The target was a putative exported protein from Yersinia, or possibly one domain of it.

Target sequence: MAKVPACTGLTPSQVATQVKRDFLQNRITRWEADKKGLGTDSPVVWISTVDITGKDDIWQVPLTARGKKGDKTYQVVLDCKAGTITYILPT

Starting antibody Fv, with VH and VL each numbered sequentially: VH: QVQLQESGPGLVKPSETLSLTCSISGVSISDKEWSWIRQSPGKGLEWIGYIFDSGVTQYNPSLKSRLTISVDTSKNQFSLKITSVTAADTAVYYCASSSLSHPFIFEYWGQGTPVTVSS VL: EIVLTQSPATLSVSPGGRASLSCRASQSIGNYLSWYQQKPGQAPRLVIYGASRRATDISPRFSGSRSGTDFNLTISRMQSGDFAVYFCQQDATLPVTFGQGTKLEIK

Backbone model:
Amino acid sequence: MAKVPACTGLTPSQVATQVKRDFLQNRITRWEADKKGLGTDSPVVWISTVDITGKDDIWQVPLTARGKKGDKTYQVVLDCKAGTITYILPT
Amino acid sequence: QVQLQESGPGLVKPSETLSLTCSISGVSISDKEWSWIRQSPGKGLEWIGYIFDSGVTQYNPSLKSRLTISVDTSKNQFSLKITSVTAADTAVYYCASSSLSHPFIFEYWGQGTPVTVSS
Amino acid sequence: EIVLTQSPATLSVSPGGRASLSCRASQSIGNYLSWYQQKPGQAPRLVIYGASRRATDISPRFSGSRSGTDFNLTISRMQSGDFAVYFCQQDATLPVTFGQGTKLEIK
């Protein structure tokens, strides 16, 4: 769980860009387990905006990062009320 | 309809900085991801890098130390700078767009602008 | 860096004929391959993405396929507007890379 700037009133497209920005600037750059698991610090990353769900400024965002051995999909919770972002790897 | 147009000097001296701008219409710059791609007879098509969200970039490692890609949201434009150019940087330069869900599938392209690096 | 090797360099086909263009990846890239058409003096135009999905407004005469690391673009019933240079492009791994092209010309 990490802090994010105020983000109320976003569209799904804006949610996607904020989550992708956080992943590339904060998550992959600082978390060695994610960097090692992907085999790169510069993965191809995408978010399908039709797969974003949420209400009341709390968003669930599937984020896919393409690693050397295949794709890893994080379930990301962007909580704009609390100002937090949480990355959940699938089991 | 999304339209992209490259602009900038067509001739640049060796060791100087190549500087190009892509003007965008038909969509807000914040709604897409934006790449620079160049094409030369010797190396063909080469992806330079991309930018989204007014400042997030990923660069081709072969050029990374000399590159800056930036965005001006108020003008709906993004730009490319390559420092310390050589003859190897002579190419036609394209800007291109992709969606957030398909970041490197280039649906829209500018018409291209030739740049020659010569004394 | 992933190398895409296109063959043949030039392919001659009669109008109405069938063309098959090959692109081989230097390592596994899944289905992360696109095909572009480029006519003289023009920017590339997206034809196929995801190995086999046609881009918007592309004729069903164009089809793409994959077998392992080998990819093919097939154009049936060739029309005058189909004679161009074709490039494959991968987006499995950064940096994005392109093949060197296959020129499809009238026989």
């Amino acid at each position: 769980m990490a802090k994010v700037p105020a983000c109320t009133g976003l569209t799904p497209s804006q949610v996607a860009t904020q989550v992708k920005r956080d992943f590339l600037q904060n998550r992959i750059t600082r978390w060695e387990a994610d960097k090692k698991g992907l085999g790169t610090d510069s993965p191809v990353v995408w978010i399908s905006t039709v797969d974003i769900t949420g209400k009341d400024d709390i968003w669930q965002v599937p984020l896919t990062a393409r690693g050397k051995k295949g794709d890893k999909t994080y379930q990301v919770v962007l909580d704009c009320k609390a100002g937090t972002i949480t990355y959940i790897l699938p089991t | 309809q999304v339209q992209l147009q490259e602009s900038g000097p067509g001739l640049v001296k060796p060791s100087e900085t190549l500087s190009l701008t892509c003007s965008i219409s038909g969509v807000s710059i914040s709604d897409k991801e934006w790449s620079w791609i160049r094409q030369s007879p010797g190396k063909g098509l080469e992806w330079i890098g991309y930018i989204f969200d007014s400042g997030v970039t990923q660069y081709n490692p072969s050029l990374k130390s000399r590159l800056t890609i930036s965005v001006d949201t108020s003008k709906n434009q993004f730009s490319l700078k390559i420092t310390s150019v050589t003859a190897a940087d002579t190419a036609v330069y394209y800007c291109a767009s992709s969606s957030l869900s398909h970041p490197f599938i280039f649906e829209y392209w500018g018409q291209g602008t030739p740049v020659t690096v010569s004394s | 860096e992933i190398v895409l090797t296109q063959s043949p360099a030039t392919l001659s086909v009669s109008p109405g004929g069938r063309a098959s263009l090959s692109c081989r990846a230097s390592q596994s890239i899944g289905n992360y391959l696109s095909w572009y058409q480029q006519k003289p003096g023009q920017a590339p135009r997206l034809v196929i993405y995801g190995a086999s999905r046609r881009a918007t407004d592309i004729s069903p005469r164009f089809s793409g396929s994959r077998s392992g690391t080998d990819f093919n673009l097939t154009i049936s019933r060739m029309q005058s507007g189909d004679f161009a240079v074709y490039f494959c492009q991968q987006d499995a791994t950064l940096p994005v890379t392109f093949g060197q092209g296959t020129k499809l010309e009238i026989k």

All structures and changes in binding described here were predicted by computation, and none was observed experimentally.

In the first trial, the binder was modified through VH Asp53Tyr and VL Asp91Trp, and its predicted affinity fell below that of the starting design, which remained the baseline. Tyr53 in CDR-H2 rested against target Thr17, which the aspartate had only grazed. In CDR-L3, however, Asp91 had formed a salt bridge and a backbone hydrogen bond with target Arg66, whereas tryptophan merely brushed target Val44. Trading polar contacts for poorly engaged bulk may have outweighed any gain at Thr17.

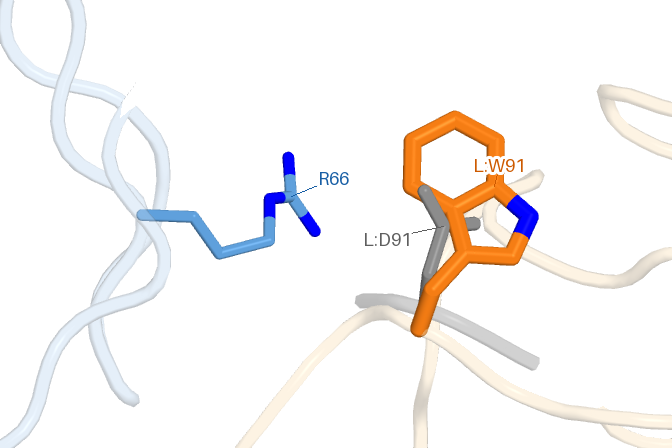
VL Asp91Trp beside target Arg66, with the old side chain in gray, the new one in orange and target residues in blue. These views use one predicted model apiece and draw its polar contacts as dashes; the discussion ignores those that don't recur across predictions.

Given VH Phe52Trp and VL Ala92Asp, the binder was predicted to bind far worse. VH Phe52 had lain against helical target residues Thr17, Lys20, Arg21 and Leu24, while VL Ala92 had lightly touched target Val44 and Arg66. The variant could not be placed reliably on the target, so its contacts were unknown. The larger indole may have crowded the helix, or the new charge may have been poorly accommodated.

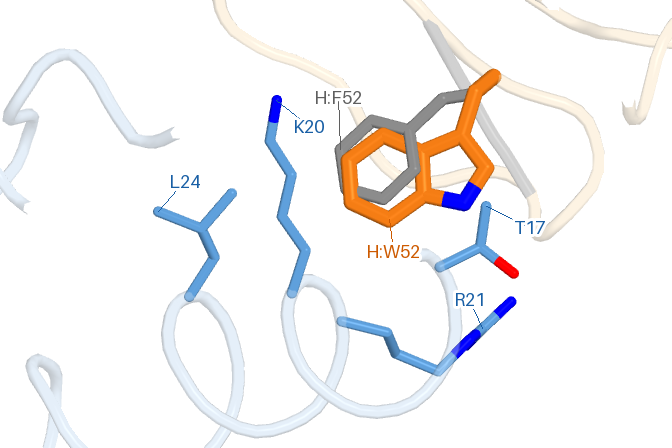
VH Phe52Trp, overlaid on the earlier design's pose, with target Thr17, Lys20, Arg21 and Leu24.

Introducing VH Glu33Ser and VH Asp53Ala sharply lowered predicted binding, and no dependable binding geometry emerged. Glu33 in CDR-H1 had formed a salt bridge with target Lys20, which a short, neutral serine could not reproduce. Since Asp53 had made little contact, the missing salt bridge was the likelier cause, although the mutations were not tested separately.

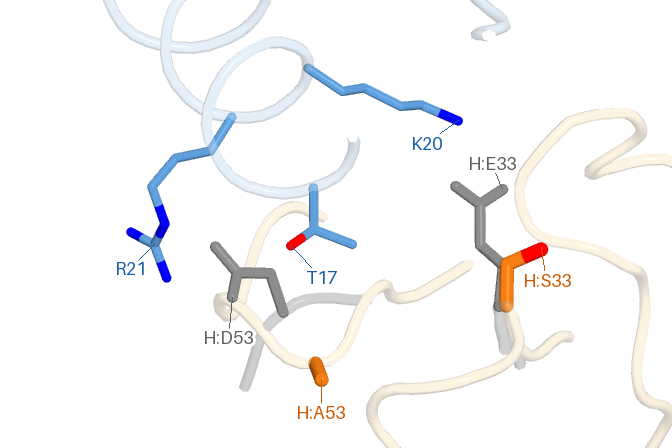
VH Glu33Ser and Asp53Ala, overlaid on the earlier design's pose, with target Thr17, Lys20 and Arg21.

With VH Phe104Arg and VL Thr93Gly, the binder greatly underperformed the baseline in the predictions, and its position became uncertain. Phe104 in CDR-H3 had covered Val44 on a target strand, a residue that VL Thr93 only skimmed. Charged arginine was probably a poor partner for this nonpolar surface, and glycine may also have loosened CDR-L3.

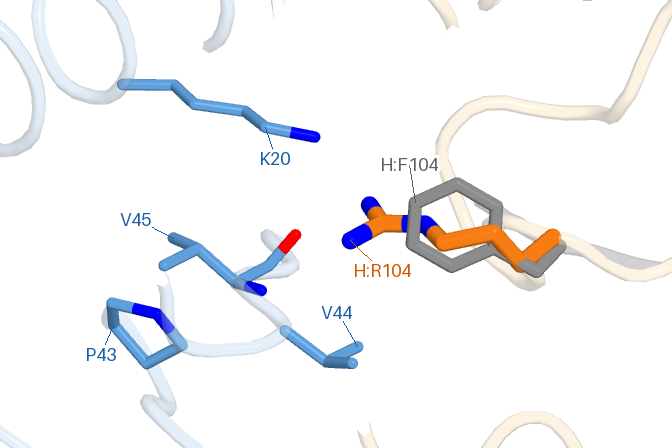
VH Phe104Arg, overlaid on the earlier design's pose, with target Lys20, Pro43, Val44 and Val45.

Predicted binding under VH Phe52Gln and VH Ser101Trp was severely impaired, again without a trustworthy model of the complex. Glutamine removed the ring that had spanned the target helix, while tryptophan replaced a small CDR-H3 serine nestled against target Ser48. Lost packing or new crowding could each have been responsible.

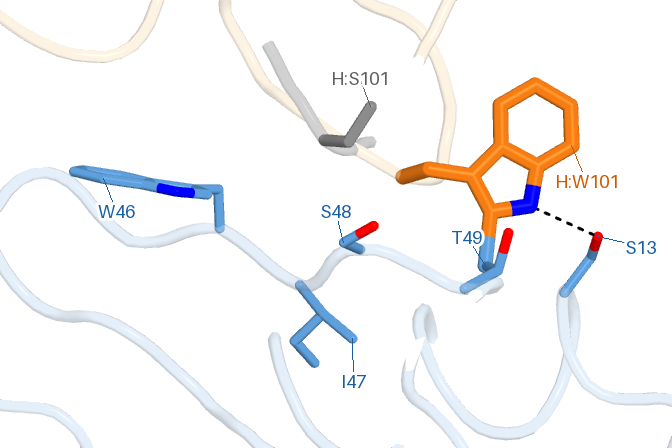
VH Ser101Trp with target Ser13, Trp46, Ile47, Ser48 and Thr49.

The VH Leu100Gln and VL Tyr32Arg mutations seemed to hurt predicted binding. At VH position 100, glutamine exchanged leucine's packing for hydrogen bonds to target Thr17 and the backbone of target Ser13, and kept the main-chain bond with target Ile47. In CDR-L1, Tyr32 had leaned on target Arg66 and hydrogen-bonded to target Asp71. Arginine lost that bond and, although it contacted target Trp46, brought a positive charge close to Arg66. VL Asp91 also lost its hydrogen bond and salt bridge to Arg66, suggesting that repulsion had unsettled this region.

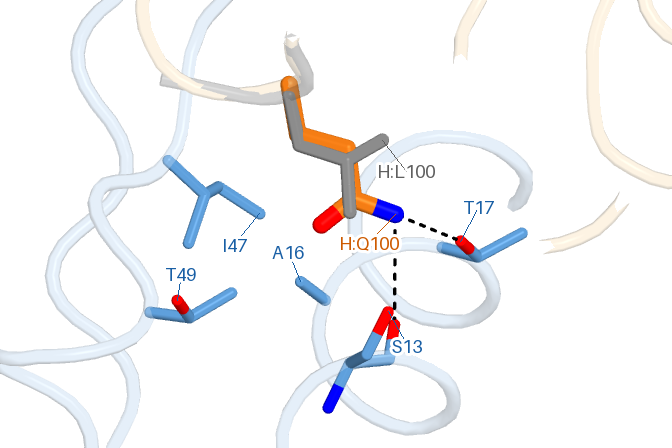
VH Leu100Gln with target Ser13, Ala16, Thr17, Ile47 and Thr49.

When the binder was modified through VH Ser30Tyr and VH Asp53Gln, its predicted affinity fell. Tyr30 in CDR-H1 made only the faint contact with target Thr17 that serine had made, while Gln53 gained both packing and a hydrogen bond there. The contacts did not explain the decline.

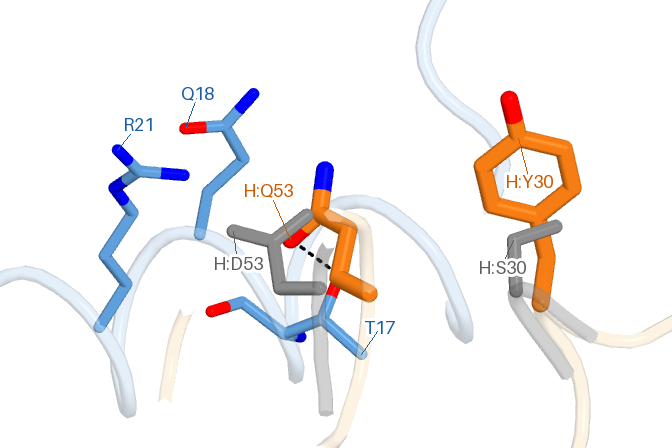
VH Asp53Gln and Ser30Tyr with target Thr17, Gln18 and Arg21.

Given VH Ser54Ala and VH Pro103Glu, the binder was expected to bind far worse, and it could not be positioned with confidence. Ser54 had only grazed target Arg21, but Pro103 had sat against target Trp46. Glutamate removed proline's backbone constraint and put a charge where a nonpolar ring had met an aromatic one, making it the more plausible source of the loss.

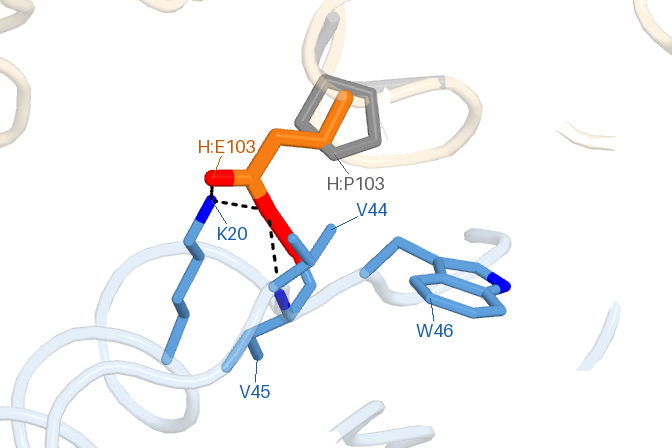
VH Pro103Glu with target Lys20, Val44, Val45 and Trp46.

Introducing VL Tyr32Phe and VL Leu94Phe greatly lowered predicted binding and left the arrangement of the complex unresolved. The first mutation removed the hydroxyl available for hydrogen bonding to target Asp71. The second put a rigid ring where leucine had fitted against target Val44. Both looked conservative, but either could have spoiled a close fit.

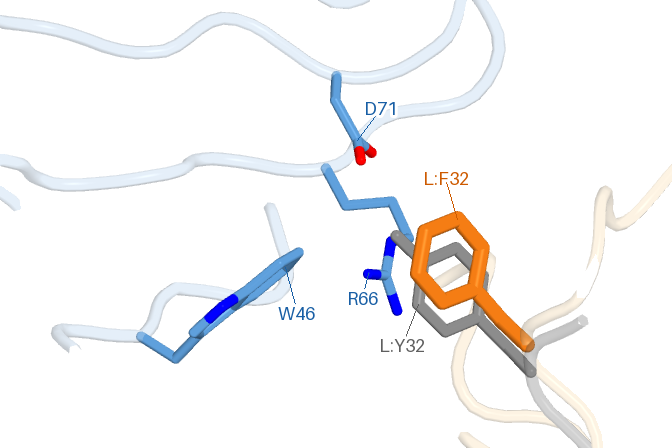
VL Tyr32Phe with target Trp46, Arg66 and Asp71.

With VL Asp91Asn and VL Thr93Gln, the binder outperformed the baseline in the predictions and replaced it, so both mutations were carried forward. Asn91 gave up the salt bridge to target Arg66 but kept the backbone hydrogen bond. Gln93 reached Lys68 on a target loop, where threonine had only brushed target Val44, and VH Pro103 gained contact with Val44. The salt bridge was thus dispensable in this combination. Unlike the earlier tryptophan, asparagine preserved aspartate's size and much of its polarity, which may have suited the site.

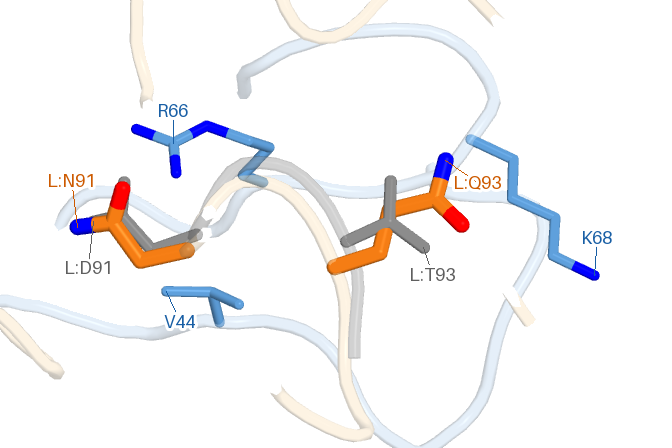
VL Asp91Asn and Thr93Gln with target Val44, Arg66 and Lys68.

Predicted binding under VH Asp31Leu and VL Ala92Ser was essentially preserved, and the baseline stood. Leu31 lost aspartate's slight contact with target Ser13, while Ser92 skimmed target Val44 and Arg66 as alanine had. Elsewhere, VH Leu100 gained contact with target Ala16 and VL Tyr32 with target Trp46, but VL Asn91 lost its bond to Arg66. These shifts may have offset one another.

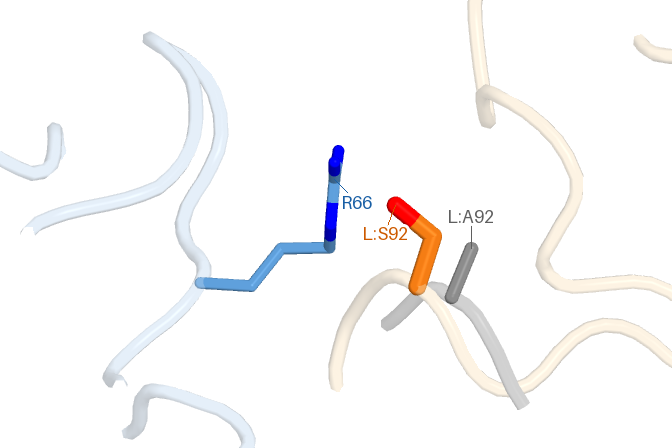
VL Ala92Ser beside target Arg66.

The VH Tyr50Pro and VH Pro103Gly mutations appeared to weaken predicted binding. Tyr50 in CDR-H2 had both lain against target Lys20 and hydrogen-bonded to it, whereas proline made no lasting contact. Gly103 retained only a light touch where proline had met target Val44 and Trp46. Packing also receded at target Thr17 and Arg21. New hydrogen bonds from the VH Ser30 backbone to Thr17 and from VH Gln58 to the target Pro43 backbone apparently did not compensate.

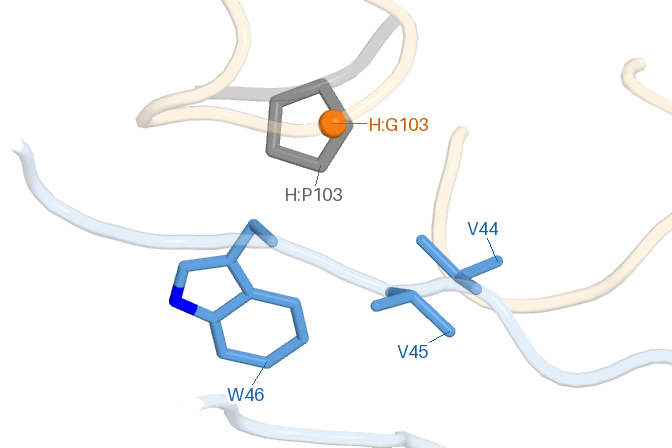
VH Pro103Gly with target Val44, Val45 and Trp46.

When the binder was modified through VH Asp31Glu and VH Tyr50Arg, its predicted affinity fell steeply. Glu31 stayed marginal at target Ser13. Arg50 abandoned target Lys20 and only grazed target Leu24, and VH Phe52 lost contact with target Arg21. The decline came despite new hydrogen bonds from VH Asp53 to target Thr17 and from VH Gln58 to target Ser42 and Pro43. Losing tyrosine's hold on Lys20 probably mattered, and a positive charge may have been especially unwelcome near that lysine.

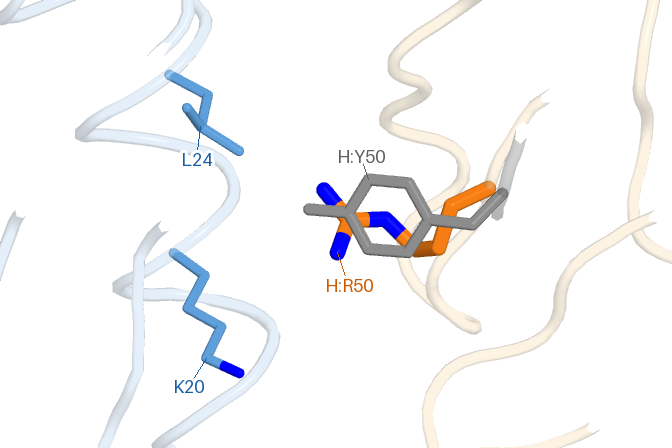
VH Tyr50Arg with target Lys20 and Leu24.

Given VH Tyr50Pro and VL Leu94Met, the binder was predicted to bind worse. Methionine kept leucine's contact with target Val44 and extended to target Ser42, but Pro50 again failed to engage the target. VH Glu33 gained packing against target Lys20, while VH Val56 drew away from target Arg21 and VH Leu100 from target Thr17. Every replacement of Tyr50 had accompanied a decline, suggesting that its ring and hydroxyl helped secure the helix.

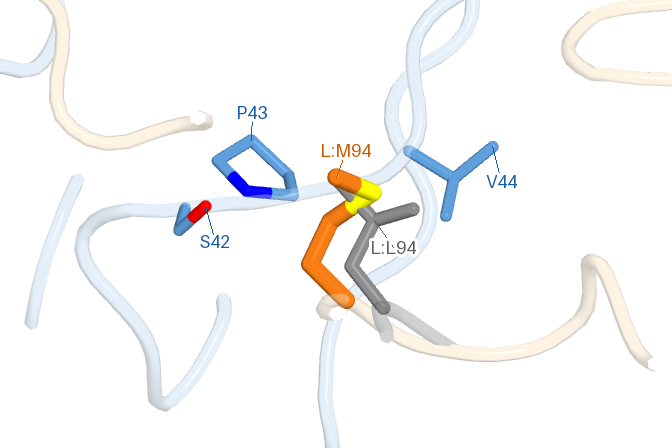
VL Leu94Met with target Ser42, Pro43 and Val44.

Introducing VH Ser30Lys and VH Phe52Tyr markedly lowered predicted binding, and no reliable placement was found. Ser30 had sat at the fringe, near target Ser13 and Thr17. Lysine added positive charge near a helix already bearing Lys20 and Arg21, while tyrosine lengthened a side chain already close against that helix. Either might have disrupted the fit.

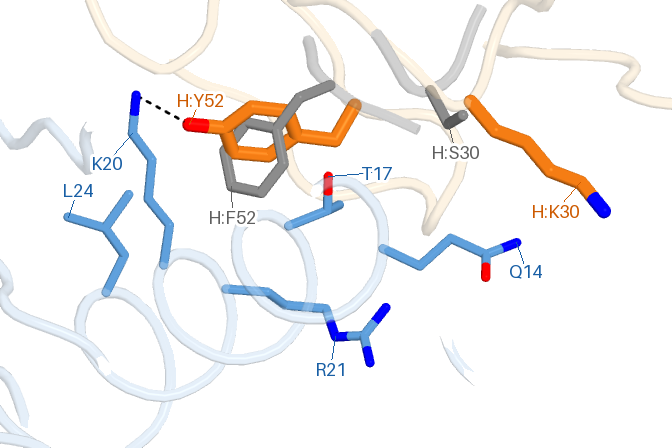
VH Phe52Tyr and Ser30Lys with target Gln14, Thr17, Lys20, Arg21 and Leu24.

With VH Phe52Asn and VH Ser54Thr, the binder far outperformed the baseline in the predictions, and both mutations were kept. Of phenylalanine's partners, Asn52 retained only target Thr17. Ser54 had by then been contacting target Arg21 and bonding to it through the backbone; threonine lost that bond but lay across target Thr17, Gln18 and Arg21. VH Asp53 gained packing and a hydrogen bond at Thr17, and VH Glu33 gained packing at target Lys20, although VH Leu100 lost its contacts with Thr17 and target Ile47. A shorter residue at position 52, together with threonine's extra methyl group, may have let CDR-H2 settle more closely on the helix. Neither mutation could be credited alone.

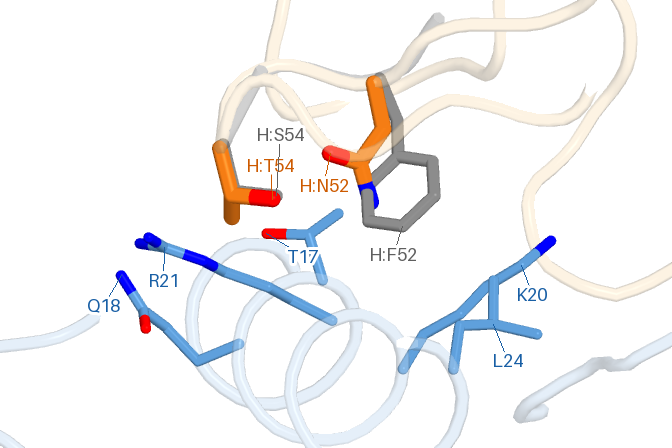
VH Phe52Asn and Ser54Thr with target Thr17, Gln18, Lys20, Arg21 and Leu24.

This design was the best overall, carrying VH Phe52Asn and Ser54Thr with VL Asp91Asn and Thr93Gln. It was predicted to bind far better than the starting design, and its interface was modelled with confidence.

Final sequence: VH: QVQLQESGPGLVKPSETLSLTCSISGVSISDKEWSWIRQSPGKGLEWIGYINDTGVTQYNPSLKSRLTISVDTSKNQFSLKITSVTAADTAVYYCASSSLSHPFIFEYWGQGTPVTVSS VL: EIVLTQSPATLSVSPGGRASLSCRASQSIGNYLSWYQQKPGQAPRLVIYGASRRATDISPRFSGSRSGTDFNLTISRMQSGDFAVYFCQQNAQLPVTFGQGTKLEIK

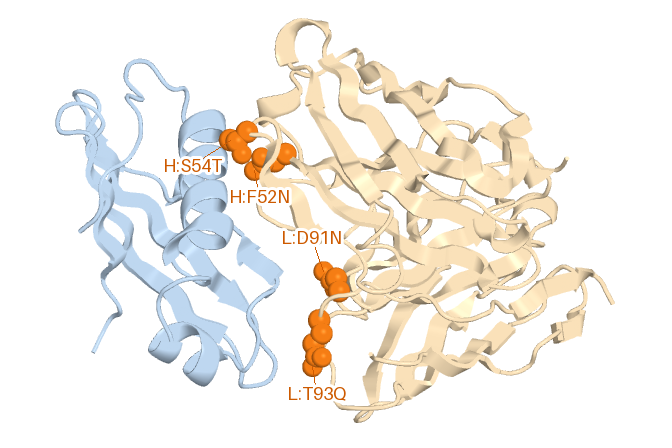
The whole final complex, with the target in pale blue, the binder in pale orange and the side chains that differ from the start as orange spheres.

Taken together, the predictions favored a close, largely polar fit along the target helix. Target Lys20 was best served by an acidic residue at VH 33 and tyrosine at VH 50. Compact Asn52, Asp53 and Thr54 in VH suited target Thr17, Gln18 and Arg21, with VH Val56 and Gln58 covering target Leu24. On the neighboring strand, target Val44 and Trp46 favored nonpolar partners, supplied by VH Pro103, VH Phe104 and VL Leu94. Target Arg66 was well matched by VL Tyr32 and a small polar residue at VL 91, with no need for a salt bridge, and glutamine accompanied the gain at VL 93.

Although mutations were always paired, leaving individual effects uncertain, the predictions argued against positive charge near target Lys20 or Arg66, charged residues facing target Val44 and Trp46, and larger aromatics at VH 52, VH 101, VL 91 or VL 94. They favored keeping the partners of Lys20 and the nonpolar strand contacts over adding hydrogen bonds at their expense.